Mutating a helical minibinder against a group II intron maturase domain

The target was a group II intron maturase-specific domain-containing protein from Pseudomonadota.

Target sequence: MRGWKWKQRTTLTAEEVARRINPILRGWITYYGCFYRSALYPVLAHVDLHFAKWLADKYKRLRGSRKRAFLLLKHIRRKRPGLFVHWCMAYKS

Starting binder: SPEEIIKKIKRIIKKAKKIKKALEAGVSNEELEEDINEVYKETREALKELQEKGIDDPEVKRLMEELTYLMLSL

The two are predicted to dock like this:
Amino acid sequence: MRGWKWKQRTTLTAEEVARRINPILRGWITYYGCFYRSALYPVLAHVDLHFAKWLADKYKRLRGSRKRAFLLLKHIRRKRPGLFVHWCMAYKS
Amino acid sequence: SPEEIIKKIKRIIKKAKKIKKALEAGVSNEELEEDINEVYKETREALKELQEKGIDDPEVKRLMEELTYLMLSL
């Protein structure tokens, strides 16, 4: 499992995780969007994948289920579309 | 030049790999926090330089892709 660093950060809130990632995420969106567009959405999808894995580790009621973690991710995204910078891109266009 | 930024990106990748090995060996995120923050800062600076100079080089693309996925594992 490639997300064990994220596992060790389950004492953080989702807001704290996003605050750490958003500055680099802005740089990725700009660079990949301008110069390597075919790689943009795979990178953004991996950010969501790692956040879903983190949710599954943080909240025991998800029982490690990736499906349940993505459902929770979608709920968070709907309620807080500005939490991660790329969430506004996908659902506001 | 592409050569200079390539060297910089390779150094960042090396630092990130060292941090990942330490995490896998059980070193805490708190002990590595400054090193992790440095990798994030250096990556942001490299991305800004790539954008400002408009560098569209195949080797840079490969290295940035490697670094990007490596950072998601930190």
């Amino acid at each position: 499992m490639r997300g064990w660093k994220w596992k060790q950060r389950t004492t953080l809130t989702a807001e704290e995780v996003a605050r750490r990632i958003n500055p680099i995420l802005r740089g990725w969106i700009t660079y990949y969007g301008c110069f390597y567009r075919s790689a943009l959405y795979p990178v953004l999808a991996h950010v969501d994948l790692h956040f879903a894995k983190w949710l599954a580790d943080k909240y025991k009621r998800l029982r490690g289920s990736r499906k349940r973690a993505f459902l929770l991710l979608k709920h968070i995204r709907r309620k807080r579309p500005g939490l991660f910078v790329h969430w506004c891109m996908a659902y506001k266009s | 030049s592409p050569e200079e930024i390539i060297k910089k990106i390779k150094r960042i990748i090396k630092k990130a790999k060292k941090i990942k090995k330490a995490l896998e060996a059980g070193v805490s995120n708190e002990e590595l926090e400054e090193d992790i923050n440095e990798v994030y800062k250096e990556t942001r600076e490299a991305l800004k330089e790539l954008q400002e100079k408009g560098i569209d080089d195949p080797e840079v693309k490969r290295l940035m892709e490697e670094l990007t996925y490596l950072m998601l594992s930190l």

Every structure and every effect on binding below was computed, not measured in an experiment.

Candidate 1. The binder mutations N37->E, K61->F and M71->E brought a large decline in predicted affinity from the incumbent, here the starting design. On helix 3, K61 had hydrogen-bonded to the backbone of target F35, and M71 had lain against target I24 and W28. N37, on helix 2, had only grazed target R20. No reliable complex emerged, but a carboxylate beside two hydrophobic side chains was a plausible liability.

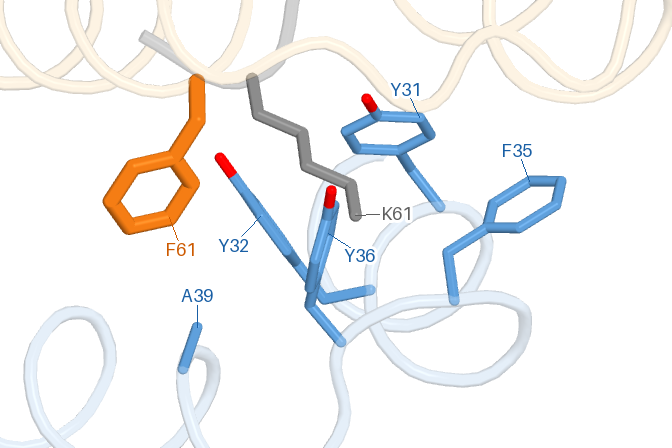
Binder K61->F near target Y32, F35 and Y36, with the old side chain in gray, the new one in orange and target residues in blue. Here and below, any dashes link polar atoms that lie close in one sampled model; some don't hold up in repeat predictions, and the text doesn't count them.

Candidate 2. Computed affinity following E24->L, D56->F and M64->A turned out far lower. Binder M64, on helix 3, had covered target Y31, loop residue D56 had rested on target F35, and E24 on helix 1 had lacked a steady partner. Alanine may have left Y31 exposed, although the variant could not be placed well enough to check.

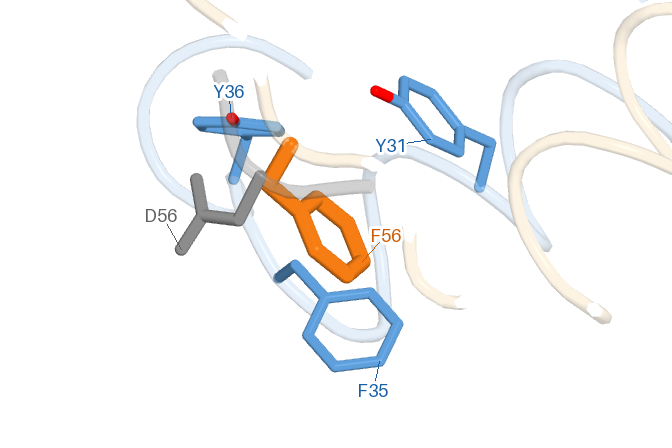
Binder D56->F beside target Y31, F35 and Y36.

Candidate 3. With L23->N and R44->K, the binder was predicted to bind much less avidly. L23 on helix 1 had met target W4, and R44 on helix 2 had stretched across target P23 and I24. Polar asparagine is a poor substitute for leucine against a ring, while lysine keeps arginine's charge but not its shape. With no clear binding mode, either could have been responsible.

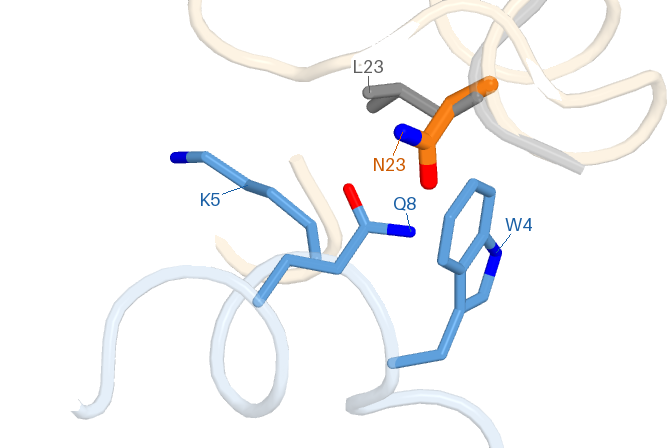
Binder L23->N, overlaid on the earlier design's pose, near target W4, K5 and Q8.

Candidate 4. Once E24->L and K61->F were made, the binder was expected to bind worse. L24 merely brushed target W4. F61 settled among target W28, Y32, Y36 and A39, but gave up lysine's hydrogen bond to the F35 backbone. The binder also shifted, so that its M64 left target Y31 and Y32 and its Y40 left target I21. The new aromatic packing apparently did not repay those losses.

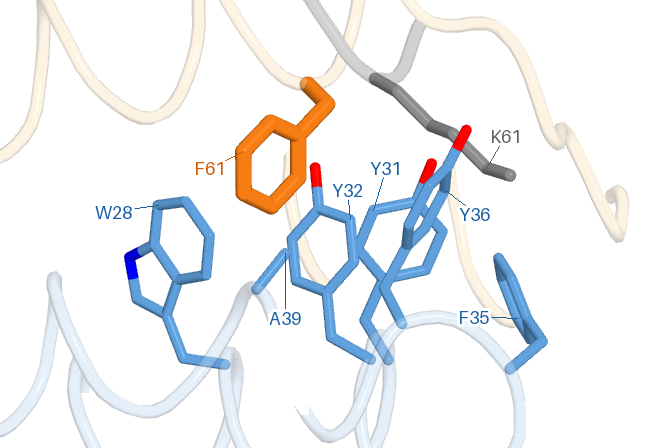
Binder K61->F among target W28, Y32, F35, Y36 and A39.

Candidate 5. For the variant with L23->E, Q51->M and M71->R, modelled affinity was far lower than the incumbent's. Binder Q51, on helix 2, had touched target T30. The other two mutations put charges where nonpolar side chains had met target W4, I24 and W28. No trustworthy structure resulted, but both charge signs had now appeared at binder position 71 in poor candidates, suggesting a preference for hydrocarbon there.

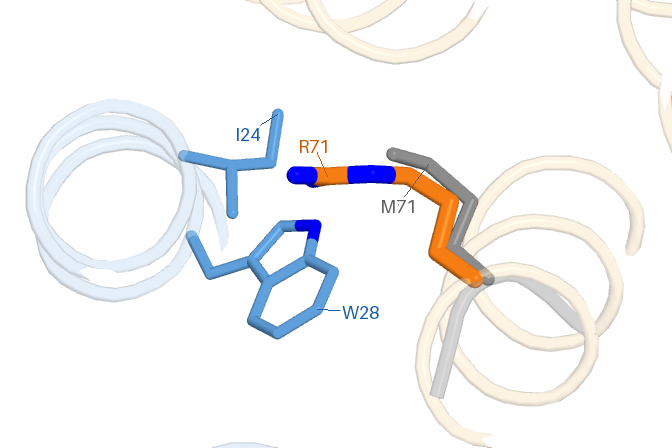
Binder M71->R, overlaid on the earlier design's pose, beside target I24 and W28.

Candidate 6. Relative to the incumbent, N29->E, I55->V and D56->I seemed to strongly disfavor complex formation in the prediction. All three sat in binder loops. E29 exchanged a hydrogen bond to the target K5 backbone for a salt bridge with R9, the V55 backbone bonded to target Y31, and I56 lay against target F35 and Y36. However, the binder moved, separating its Y40 from target I21 and its M64 from target Y31, and breaking the bond from its K61 to target F35. Candidate 4 had lost those same contacts, so they may have mattered more than the gains.

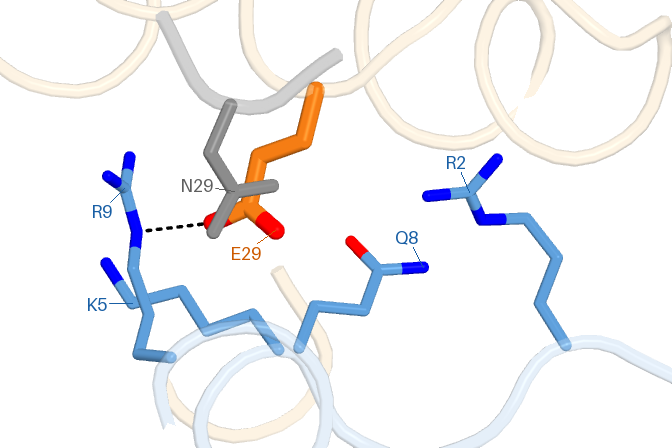
Binder N29->E near target K5, Q8 and R9.

Candidate 7. I36->V, T68->N and Y69->R produced a steep decline in predicted affinity. On binder helix 3, T68 had hydrogen-bonded to target W28 and Y32 while touching V43, and Y69 had leaned on target V43 and H46. I36, on helix 2, had been peripheral. Threonine offers both a hydroxyl and a methyl to such a mixed site, which asparagine cannot, but no dependable model was available to test that explanation.

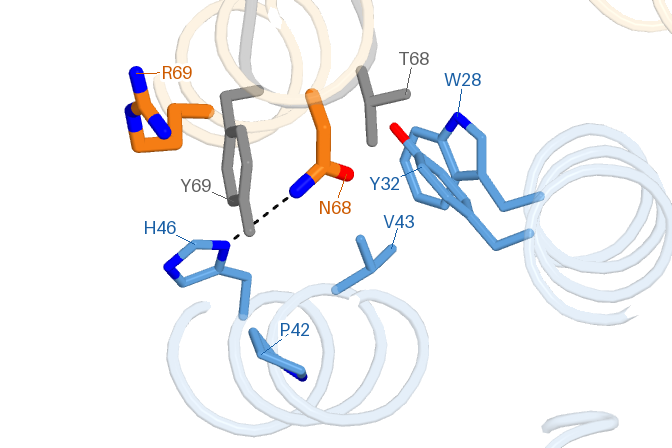
Binder T68->N and Y69->R with target W28, Y32, V43 and H46.

Candidate 8. After Y40->W and T43->W, computed affinity came out much lower. These residues sat about a turn apart on binder helix 2 and had both contacted target I24, with Y40 also reaching I21. Two indole rings may have overcrowded that patch, though the variant's placement remained uncertain.

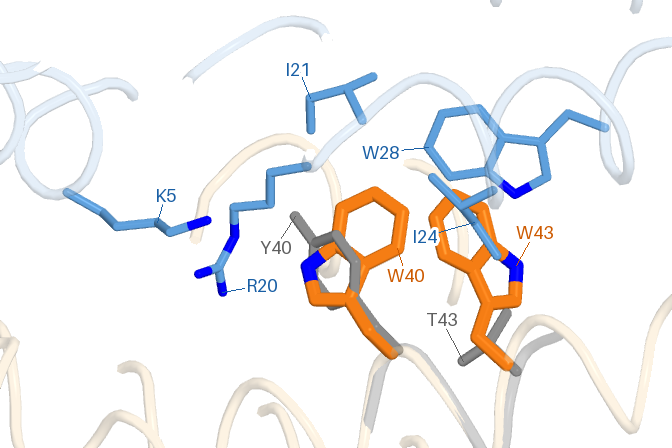
Binder Y40->W and T43->W, overlaid on the earlier design's pose, near target I21, I24 and W28.

Candidate 9. With L50->Y and Y69->F, the binder was expected to hold the target far less avidly. L50 on helix 2 had nestled against target Y31, where a rigid ring might not have fitted. Binder Y69, beside target V43 and H46, lost only its hydroxyl. No convincing complex formed, and the old contacts did not settle why the drop was so large.

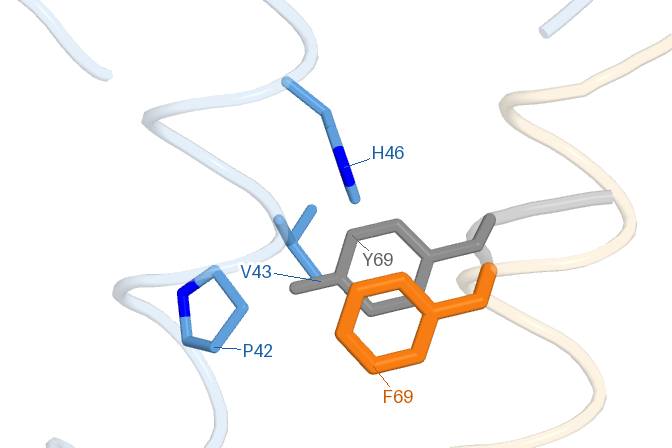
Binder Y69->F beside target P42, V43 and H46.

Candidate 10. Making E24->Q, K61->D and M64->L led to much worse predicted binding. Binder K61 and M64 had both faced the aromatic stretch from target Y31 to Y36. Aspartate lacks lysine's reach and hydrogen-bond donor, and branched leucine is less adaptable than methionine. Either might have spoiled the fit, but the calculation gave no firm arrangement to inspect.

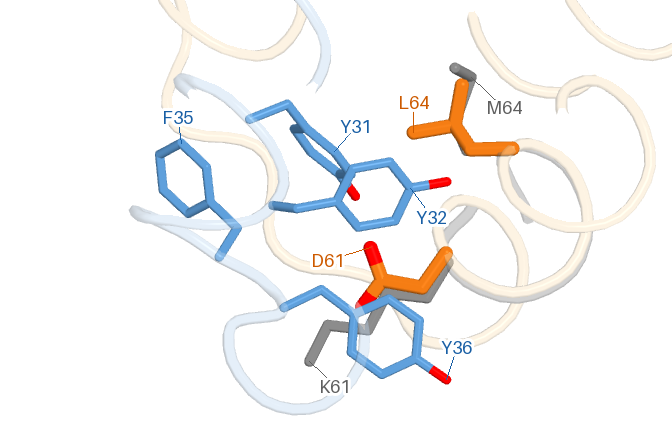
Binder K61->D and M64->L, overlaid on the earlier design's pose, with target Y31, Y32, F35 and Y36.

Candidate 11. The variant carrying N29->A and L47->M had higher modelled affinity than the incumbent. In the binder loop, A29 rested on target W6 in place of asparagine's contacts with K5 and R9. On helix 2, M47 kept leucine's contacts with target G27, W28 and Y31, though not I24. A methyl group suits a tryptophan ring, and flexible methionine may have fitted the space over glycine better. Neither mutation was tested alone, and the gain came even though binder T68 lost its hydrogen bond to target W28. Both were carried forward in the new incumbent.

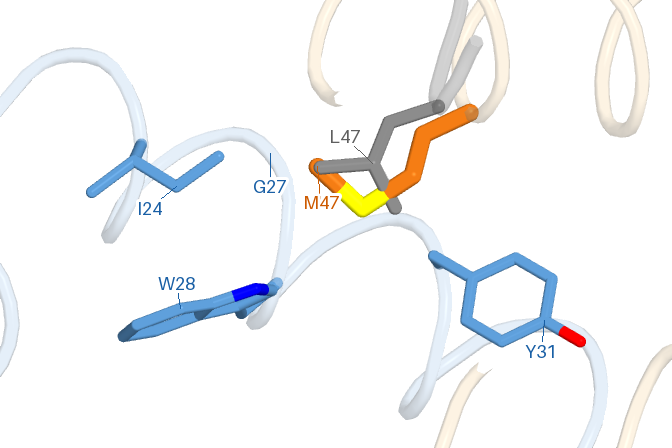
Binder L47->M with target I24, G27, W28 and Y31.

Candidate 12. Against the new incumbent, Y40->K and T43->M were predicted to strongly disfavor complex formation. Lysine replaced the binder ring covering target I21 and I24 with a charged chain, while methionine added length beside I24. Poorer packing on those isoleucines was a reasonable guess, as the variant found no well-defined position.

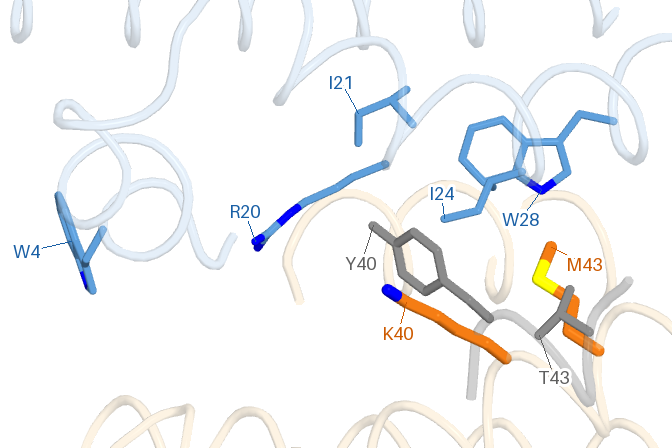
Binder Y40->K and T43->M near target R20, I21, I24 and W28.

Candidate 13. T43->L and E65->D gave a decline in predicted affinity. L43 reached target W28 as well as I24, and on helix 3, D65 hydrogen-bonded to target Y32 instead of Y36. Binder D56 picked up a bond to Y36, and binder T68 regained its bond to W28. Meanwhile, binder M71 lost target I24 and W28, and binder L72 lost target V47. The larger leucine may have competed with M71 for the same surface.

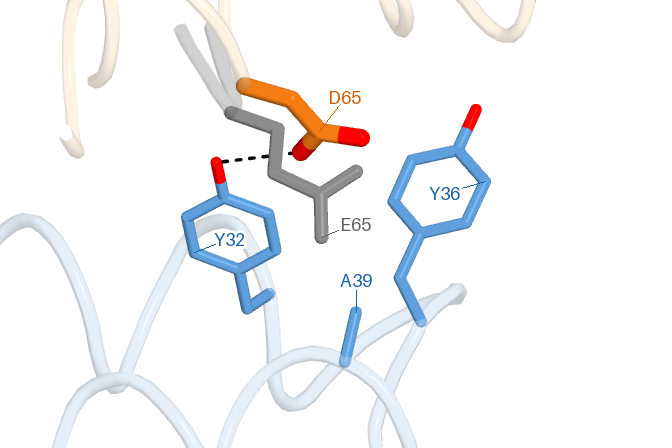
Binder E65->D near target Y32, Y36 and A39.

Candidate 14. Computed affinity following Q51->V and T68->L proved far lower. Binder Q51 had only skimmed target T30 and F35, whereas T68 had been tucked against target W28, Y32 and V43, with a hydrogen bond to Y32. Leucine added bulk and removed the hydroxyl, making it the likelier culprit, although no reliable structure supported that reading.

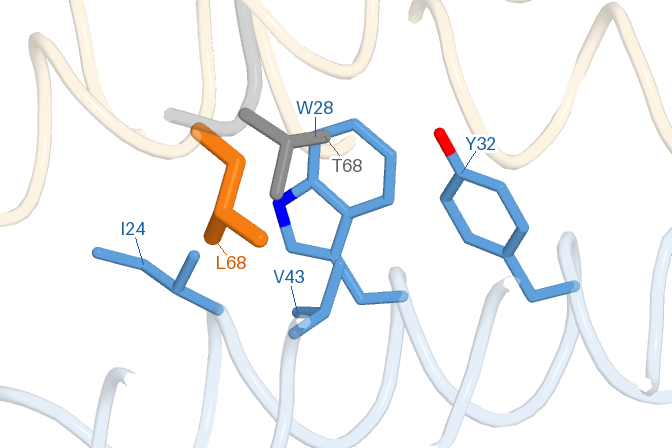
Binder T68->L among target I24, W28, Y32 and V43.

Candidate 15. With Q51->V, E65->D and M71->V, the binder was predicted to bind more avidly. V51 sat against target T30, Y31 and C34, a surface that plausibly suited a compact nonpolar group, and V71 retained contact with target W28. As in candidate 13, binder D65, D56 and T68 hydrogen-bonded to target Y32, Y36 and W28 respectively, which pointed to the shared E65->D as the source of that network. All three mutations entered the incumbent, with no way to divide the credit. Their success together also cast more suspicion on T43->L and T68->L in the preceding candidates.

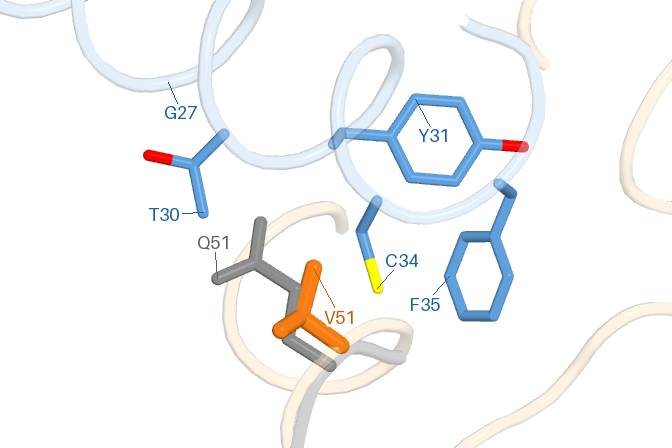
Binder Q51->V beside target T30, Y31, C34 and F35.

Candidate 16. Relative to that incumbent, Y40->F and D56->N seemed to leave predicted complex formation about the same. Binder F40 still covered target I21 and I24, suggesting that the tyrosine hydroxyl was dispensable. Binder N56 stayed against target F35 and bonded to target Y36 through its own backbone. Neither mutation was kept.

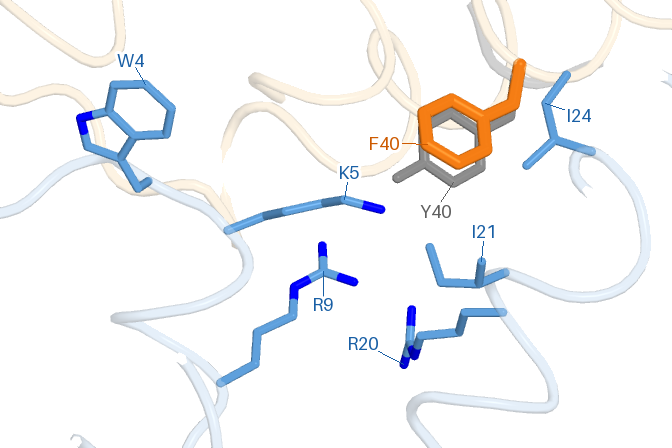
Binder Y40->F near target R20, I21 and I24.

The best design overall was candidate 15, which carried N29->A, L47->M, Q51->V, E65->D and M71->V. It had a confidently modelled interface and was predicted to bind far better than the starting design.

Final binder: SPEEIIKKIKRIIKKAKKIKKALEAGVSAEELEEDINEVYKETREAMKELVEKGIDDPEVKRLMDELTYLVLSL

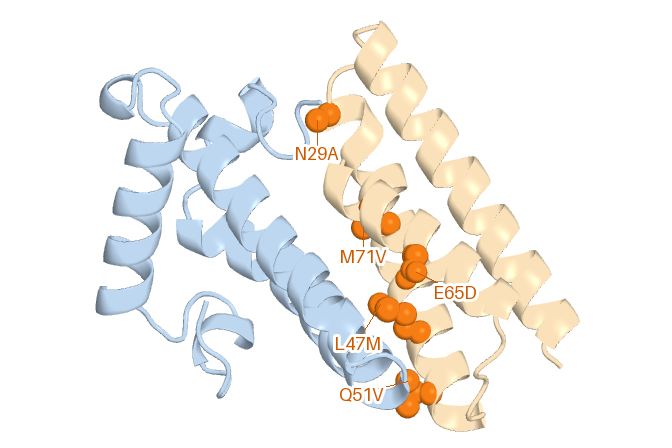
The whole final complex, with the target in pale blue, the binder in pale orange and side chains that differ from the start as orange spheres.

The predictions favored a binder whose helices 2 and 3 covered the target's hydrophobic and aromatic surface with closely sized side chains. On helix 2, that meant tyrosine or phenylalanine at 40 over target I21 and I24, a small threonine at 43, and arginine at 44 across target P23 and I24. Nonpolar M47, L50 and V51 surrounded target Y31. On helix 3, binder M64 also met Y31, V71 and L72 met target W28, and Y69 lay on target V43 and H46.

The favored polar groups were short: binder T68 bonding to target W28 and Y32, D65 to Y32, and loop residue D56 to Y36, with asparagine apparently tolerated at 56. The best design also had its K61 against target Y36, its A29 against target W6, and a salt bridge from its E33 to target R20.

The predictions disfavored candidates that put charge at binder positions 23, 40 or 71, enlarged 43, made 56 hydrophobic, or replaced K61, M64 or T68. Those mutations always came with others, so each warning was an inference. Candidates that gained contacts while shifting binder Y40 off target I21 and binder M64 off target Y31 also fared worse, so the predictions favored keeping that packing in place.